# Nanobody substitutions against an ArnR1-like winged helix-turn-helix protein

The starting design was a 124-residue nanobody directed at an ArnR1-like winged helix-turn-helix domain-containing protein from Thermocladium. All structures and binding effects described here were predicted by computation, and none was measured.

Target sequence: MRDSKKKRSRIEIIADILKYLDNNGCSRPTRMSTALNLSYDKLMDYVKELAAKGMIETNIEGICITSRGLQFLREYIRWSSFAKSFGIDI

Starting nanobody: QVQLQESGGGLVQAGGSLRLSCAASGRTSDLAAMGWFRQAPGKEREFVAAIDLINDITYDADSVKGRFAISRDNAKNTVYLQMNSLKPEDTAVYYCAAAVRLRGPYLPESYDYWGQGTQVTVSS

This is the structural model for those sequences.
Amino acid sequence: MRDSKKKRSRIEIIADILKYLDNNGCSRPTRMSTALNLSYDKLMDYVKELAAKGMIETNIEGICITSRGLQFLREYIRWSSFAKSFGIDI
Amino acid sequence: QVQLQESGGGLVQAGGSLRLSCAASGRTSDLAAMGWFRQAPGKEREFVAAIDLINDITYDADSVKGRFAISRDNAKNTVYLQMNSLKPEDTAVYYCAAAVRLRGPYLPESYDYWGQGTQVTVSS
């Protein structure tokens, strides 16, 4: 028997995408889809949004995190840790 | 080194349609994106639409959403801008652009190569 699993929030999914790219470098969406437990279509919706915001870029090597995306990720991690110290998940 | 050649501009009445084409030639194998910008007299160059050639993601400006559609022909290194329901405010020189790296699709500085432009004029 499995416990019910909480859905990730939108910001948690964005952070997971950015973490993946930070850890793995430029990556292809099919591999990312599997690793991040997202359908291909859902992943590509996020990719479109993040690229529009300048947090990722695309080149022939794949989808790559930018310095702006990395800055967002690091600030999110800091705020998530801070909020968690008050018992608030973000 | 990539060369871009626009075609399909012209004069059209409001409510009409045009299809712009942009053919890329030269060393095109590293291109990650192609797109369209426009510039009306006395205004700054403005983003219209772009396509991520690697992932087939399209982007369009809010001002043209639902009216314009970017597409491509894989066999010919060509992108198209289908422009429907044209308005007088769509009057501008339309420029094709291409990038080896697509960071911020709406930013002109993300694009490495530019065409010479094609005039689109929409009359009342």

Numbering is sequential along each chain, with no antibody scheme applied.

The nanobody sat across a target helix and the neighboring strand. In CDR2, binder N55, I57 and Y59 lay along the helix around target M44, V47 and K48. Binder D52 hydrogen-bonded to target T58 on the strand, with binder I54 packed alongside. In CDR3, R101 and R103 formed salt bridges with target E57, L102 paired its backbone with target T58, and P105 and Y106 met target A52. From CDR1, A32 touched target N59.

A script chose the substitutions, applying each round to the working design, the best one so far.

## Round 1: L102->F

The predicted effect of L102->F in CDR3 was positive, and the substitution was kept. Phenylalanine retained the backbone hydrogen bond to target T58. Elsewhere, binder N55 gained a hydrogen bond to that residue and binder Y59 gained one to the backbone of target K48, while R101 lost its packing on target E57. The larger ring may have helped indirectly, by settling the loops.

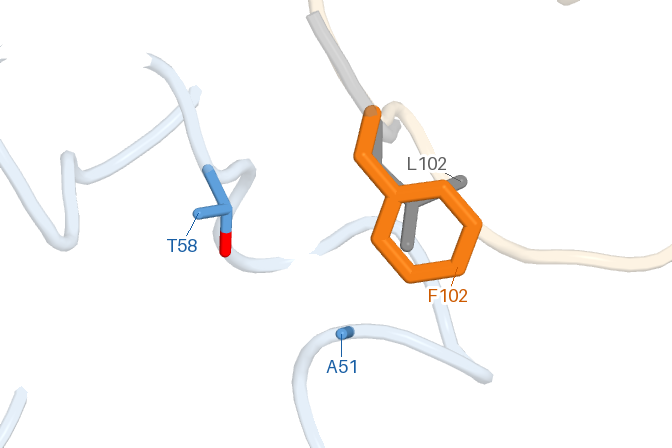
L102->F near target A51 and T58, with the old side chain in gray, the new one in orange and target residues in blue. In every panel, a dashed line is a polar contact in that particular model; the discussion ignores those that don't recur across predictions.

## Round 2: P105->A

With P105->A in CDR3, the modelled interface deteriorated sharply, and the nanobody could not be placed reliably. Proline had rested against target A52. Alanine offers less surface and frees the backbone, so the ring probably served as both a contact and a brace.

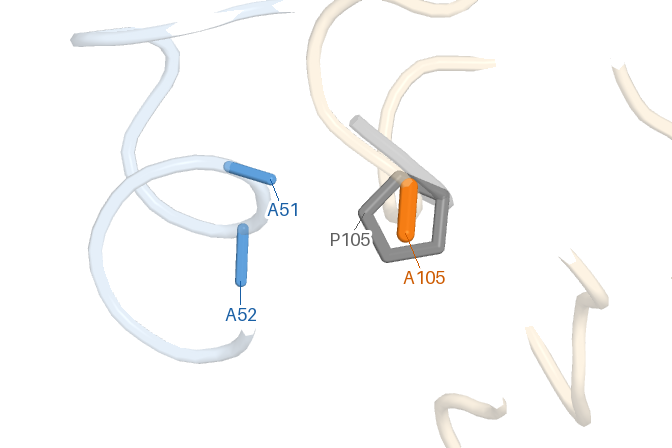
P105->A beside target A51 and A52.

## Round 3: I57->P + F102->L + Y106->F

I57->P + F102->L + Y106->F was far inferior by the score and gave no dependable binding geometry. The set replaced the isoleucine covering target M44, V47 and K48, reversed round 1, and removed a hydroxyl near target A52. Proline could have distorted CDR2, but the separate effects are unknown.

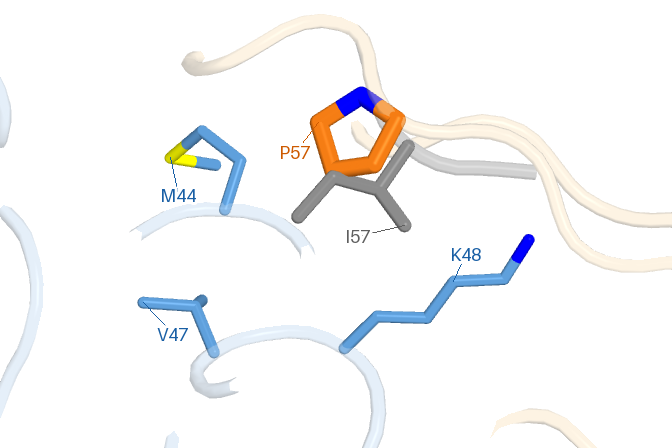
I57->P with target M44, V47 and K48.

## Round 4: Y59->Q

Y59->Q in CDR2 was predicted to be severely damaging, leaving the complex uncertain. Tyrosine had lain against target K48 and hydrogen-bonded to its backbone. Glutamine can also donate a hydrogen bond, but it lacks the rigid, flat ring that likely suited the aliphatic part of the lysine.

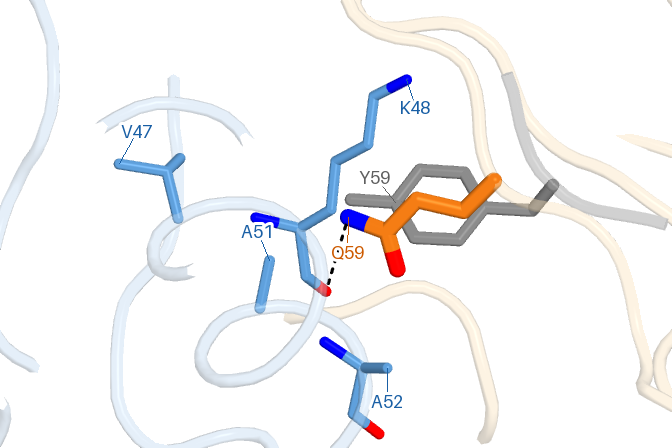
Y59->Q near target V47, K48, A51 and A52.

## Round 5: I57->P + T58->V + Y59->F

For I57->P + T58->V + Y59->F, the predicted effect was strongly negative, with no convincing placement. These consecutive CDR2 residues had all contacted target K48. Losing the hydroxyls while constraining the backbone may have disrupted their fit along the helix, though none can be singled out.

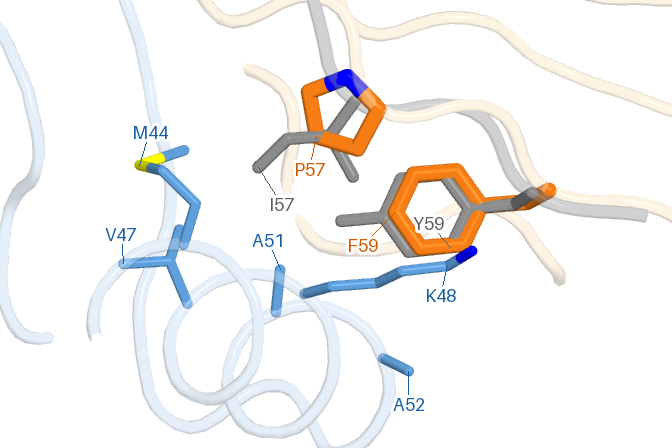
Y59->F and I57->P facing target M44, V47, K48, A51 and A52.

## Round 6: T58->D

T58->D in the binder's CDR2 was inferior by the score. Its backbone still hydrogen-bonded to target K48, but neighboring Y59 lost its bond to the backbone of that lysine. A negative charge near lysine might look attractive, yet no salt bridge appeared. Threonine may be better at keeping this segment aligned.

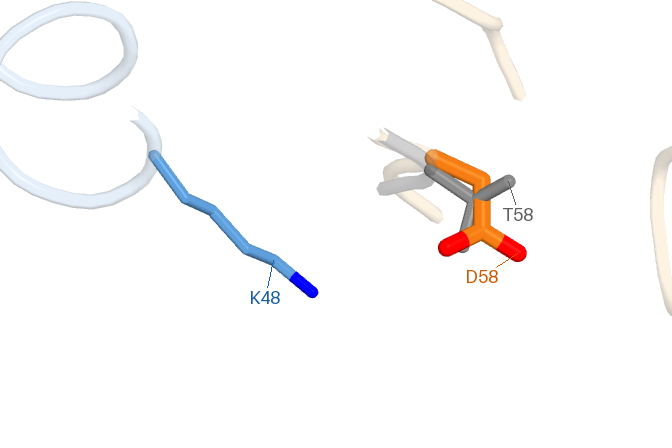
Binder T58->D next to target K48.

## Round 7: Y59->G

The modelled interface deteriorated badly with Y59->G, and no reliable pose emerged. Glycine removed both the ring and the hydroxyl that had engaged target K48. Together with the glutamine result, this suggested a need for tyrosine's size and shape.

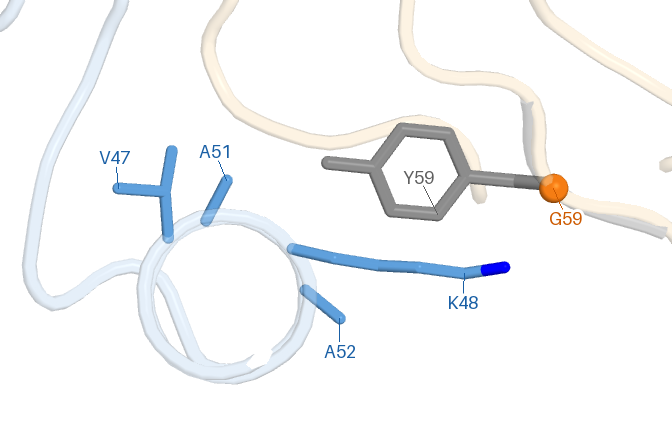
Y59->G laid onto the earlier design's pose, near target V47, K48, A51 and A52.

## Round 8: D30->N + D52->L + N55->I

D30->N + D52->L + N55->I was predicted to be highly damaging, and the docking became uncertain. D30 in CDR1 had only grazed target I60, whereas binder D52 and N55 had both hydrogen-bonded to target T58. Their aliphatic replacements could have left the threonine without polar partners, although no substitution was isolated.

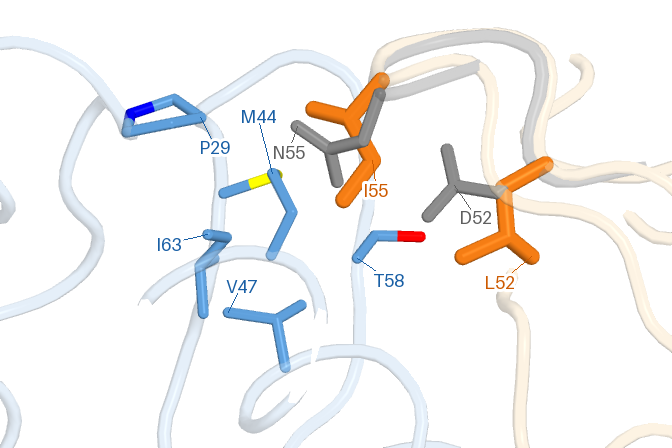
N55->I and D52->L with target P29, M44, V47, T58 and I63.

## Round 9: G104->L

G104->L in CDR3 was far superior by the score and entered the working design. Glycine had scarcely reached target A51. Leucine formed a backbone-to-backbone hydrogen bond with it and packed against target K53 and G54. Binder R101 regained its packing on target E57, while Y106 lost its packing on target A52. The new side chain probably covered unused surface at the helix end and steadied the loop.

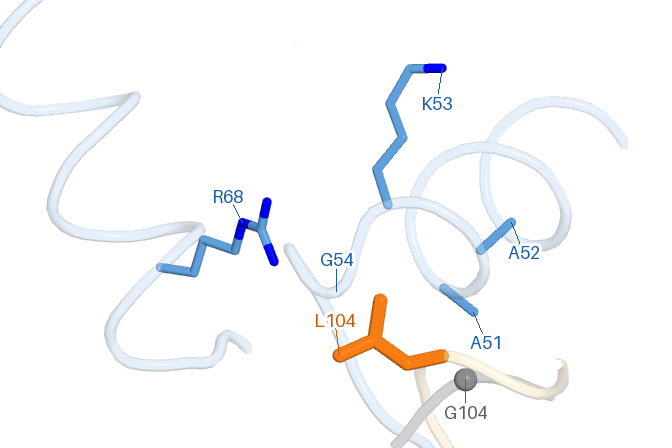
G104->L near target A51, A52, K53, G54 and R68.

## Round 10: F102->N + R103->W + L104->T

F102->N + R103->W + L104->T had a strongly negative predicted effect and yielded no credible complex. This CDR3 stretch had run from the target strand to the helix end. Tryptophan cannot replace the salt bridge to target E57, and the other replacements are smaller and more polar, so several losses may have combined.

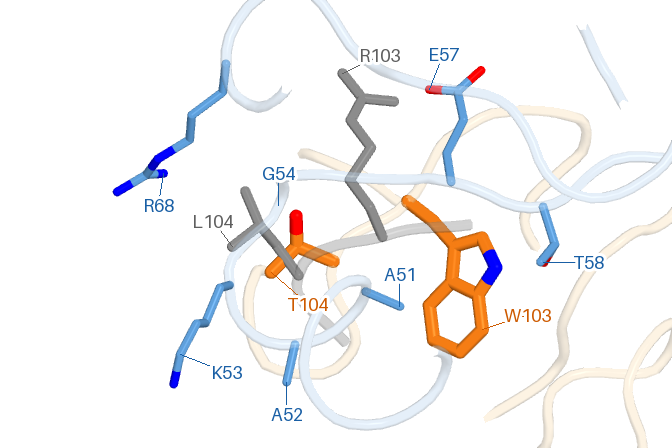
R103->W and L104->T laid onto the earlier design's pose, near target A51 to G54, E57, T58 and R68.

## Round 11: D52->N

The predicted effect of D52->N in CDR2 was negative. Asparagine kept the hydrogen bond and packing with target T58, and binder Y59, F102 and Y106 even added contacts around target A51 and A52. However, binder I57 lost its packing on target V47. The contacts alone did not explain the decline, though the carboxylate may help organize CDR2.

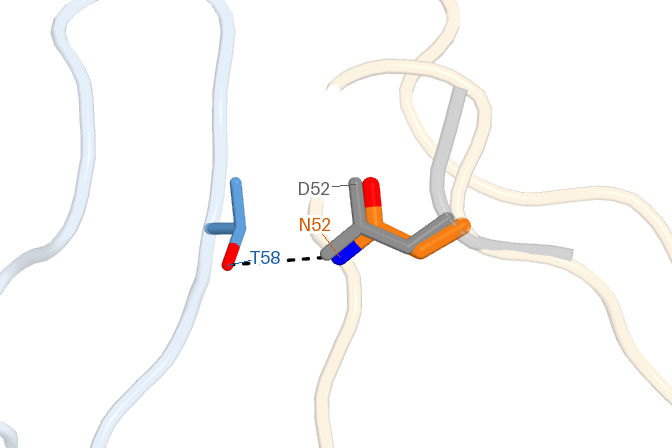
D52->N beside target T58.

## Round 12: T58->W

Binder T58->W proved far inferior by the score, with the nanobody's position left unresolved. Threonine had bonded to target K48 through its backbone. As with aspartate, the replacement may have upset the local alignment, and tryptophan's bulk could have added crowding.

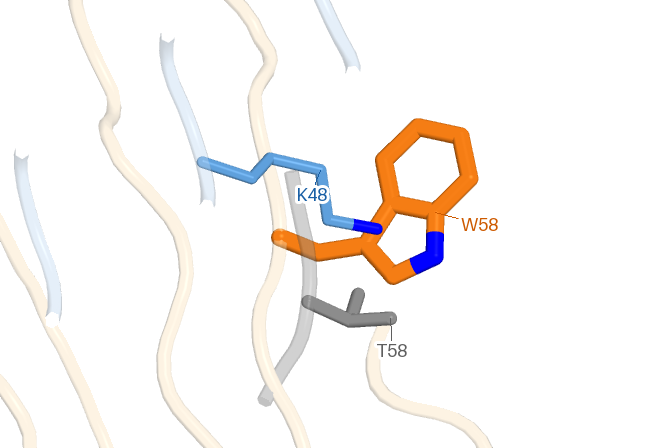
Binder T58->W beside target K48.

## Round 13: I54->V + N55->V + Y59->F

The modelled interface deteriorated with I54->V + N55->V + Y59->F, all in CDR2. Binder V54, like the isoleucine, only brushed the loop around target N59 and I60. V55 traded contact with target M44 for target P29, T58 and I63. F59 still lay on target K48 but could not hydrogen-bond to its backbone, a plausible but unisolated cause of the decline.

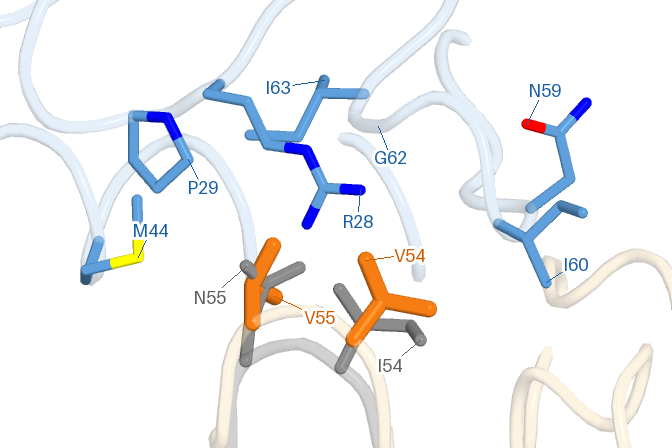
N55->V and I54->V among target R28, P29, M44, N59, I60, G62 and I63.

## Round 14: Y59->F + R103->K + Y106->D

Y59->F + R103->K + Y106->D was predicted to be very damaging. The nanobody shifted, and none of the new residues held a stable target contact. Y59 had engaged target K48, R103 had met target E57 and T66, and Y106 had skimmed target A52. Keeping an aromatic ring and a positive charge was insufficient in this combination, perhaps because anchors in both loops changed together.

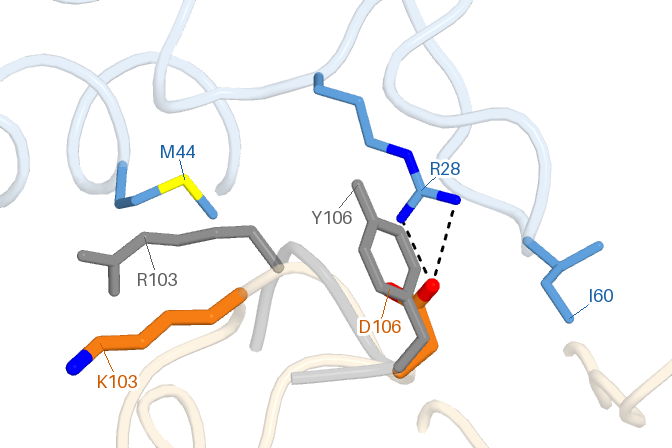
R103->K and Y106->D, with the old binder laid onto the new pose near target R28, M44 and I60.

## Round 15: N55->V + D56->P + R101->T

N55->V + D56->P + R101->T was predicted to be advantageous, and the whole set was carried forward. In CDR2, V55 extended asparagine's contact with target M44 to target P29 and I63. P56 packed against target Y40 and M44, where aspartate had made no lasting contact, and binder I54 added target G62. In CDR3, T101 stayed against target E57 but gave up the salt bridge. Better coverage of the hydrophobic patch may account for the gain, though the credit cannot be divided.

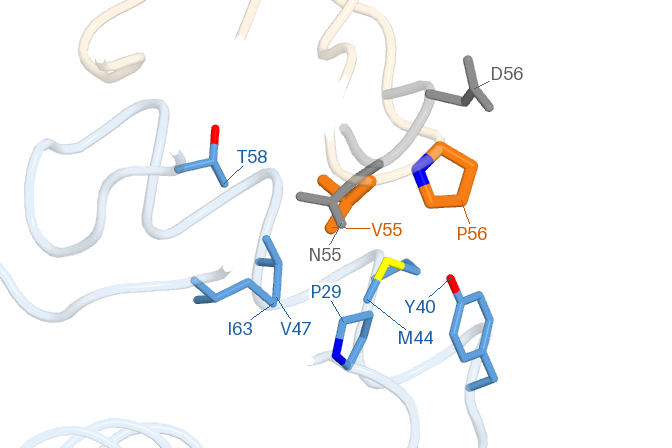
N55->V and D56->P with target P29, Y40, M44, V47, T58 and I63.

## Round 16: L107->D

L107->D in CDR3 was predicted to be tolerated, scoring about level with the working design, and was not adopted. Neither residue made a persistent target contact, which probably explains why the added charge mattered little.

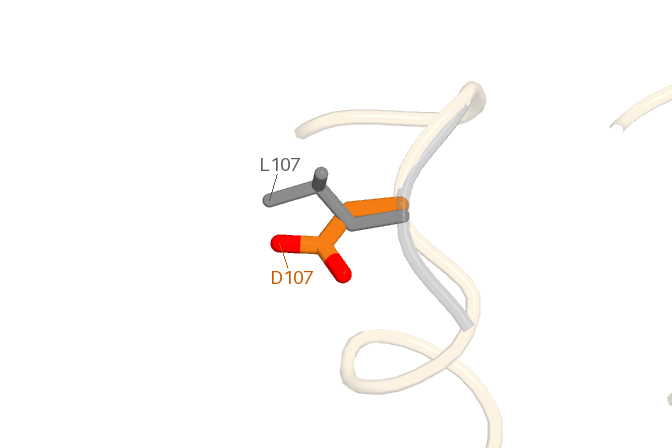
L107->D, with no target residue close enough to be drawn.

## Round 17: D52->S

D52->S was inferior by the score. The shorter serine lost the hydrogen bond to target T58 and hardly touched it, while binder I57 came away from target M44 and V47. Asparagine had also loosened I57, suggesting that aspartate helps position the rest of CDR2.

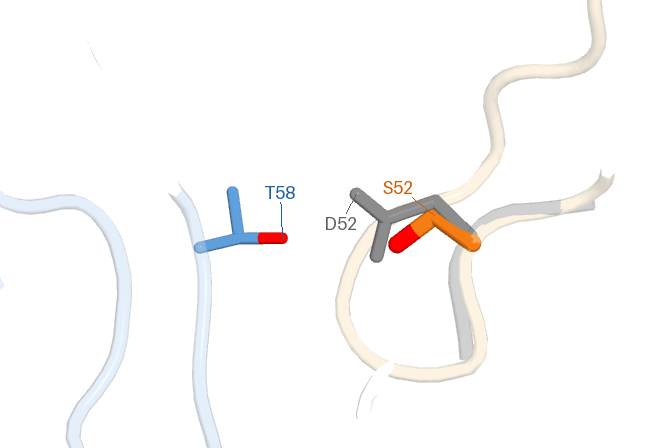
D52->S near target T58.

## Round 18: A32->L + T101->N + L104->R

With A32->L + T101->N + L104->R, the modelled interface deteriorated severely, and no trustworthy pose remained. A32 in CDR1 had lightly touched target T58 and N59, and T101 had rested on target E57. Arginine replaced the leucine packed against target K53 and G54, where it might repel the lysine. The other substitutions could also have contributed.

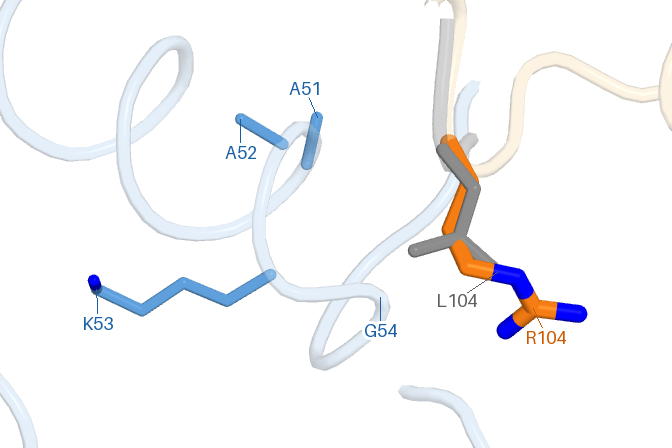
L104->R laid onto the earlier design's pose, near target A51, A52, K53 and G54.

## The final design

The best design came from round 15 and carried N55->V + D56->P + R101->T + L102->F + G104->L. It was far superior to the start by the score, and its interface was predicted with confidence.

Final nanobody: QVQLQESGGGLVQAGGSLRLSCAASGRTSDLAAMGWFRQAPGKEREFVAAIDLIVPITYDADSVKGRFAISRDNAKNTVYLQMNSLKPEDTAVYYCAAAVTFRLPYLPESYDYWGQGTQVTVSS

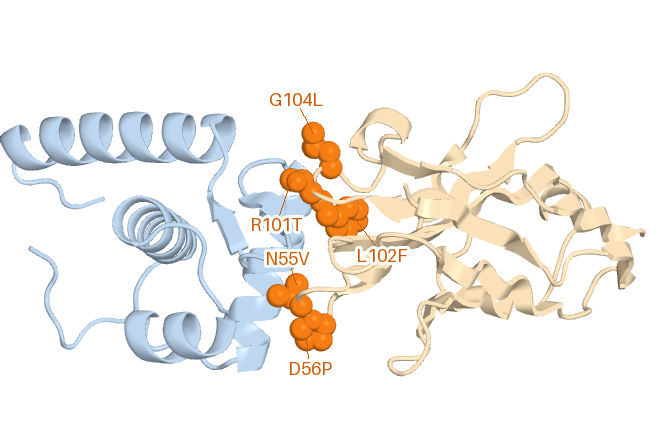
The whole final complex, with the target in pale blue, the binder in pale orange and side chains that differ from the start as orange spheres.

## What the target wants from a binder

Along the target helix, the predictions favored nonpolar cover for target P29, Y40, M44, V47 and I63, supplied by binder V55, P56 and I57, although none was tested alone. Beside target K48, they favored threonine at binder position 58 and tyrosine at 59, with both its ring and its hydroxyl. At the helix end, they favored binder L104 against target K53 and G54, and P105 against target A52.

On the strand, the preferred partners for target T58 were the carboxylate of binder D52 and the backbone of F102. Binder R103 kept its salt bridge to target E57 in the best design, whereas the one from position 101 was dispensable in combination.

The predictions argued against replacing binder D52, T58, Y59 or P105, even with a close relative such as asparagine for aspartate. Every set containing I57->P or Y59->F, or replacing R103 or L104, also fared worse, though those effects were not isolated. The larger predicted gains came with hydrophobic side chains added while the main polar anchors stayed in place.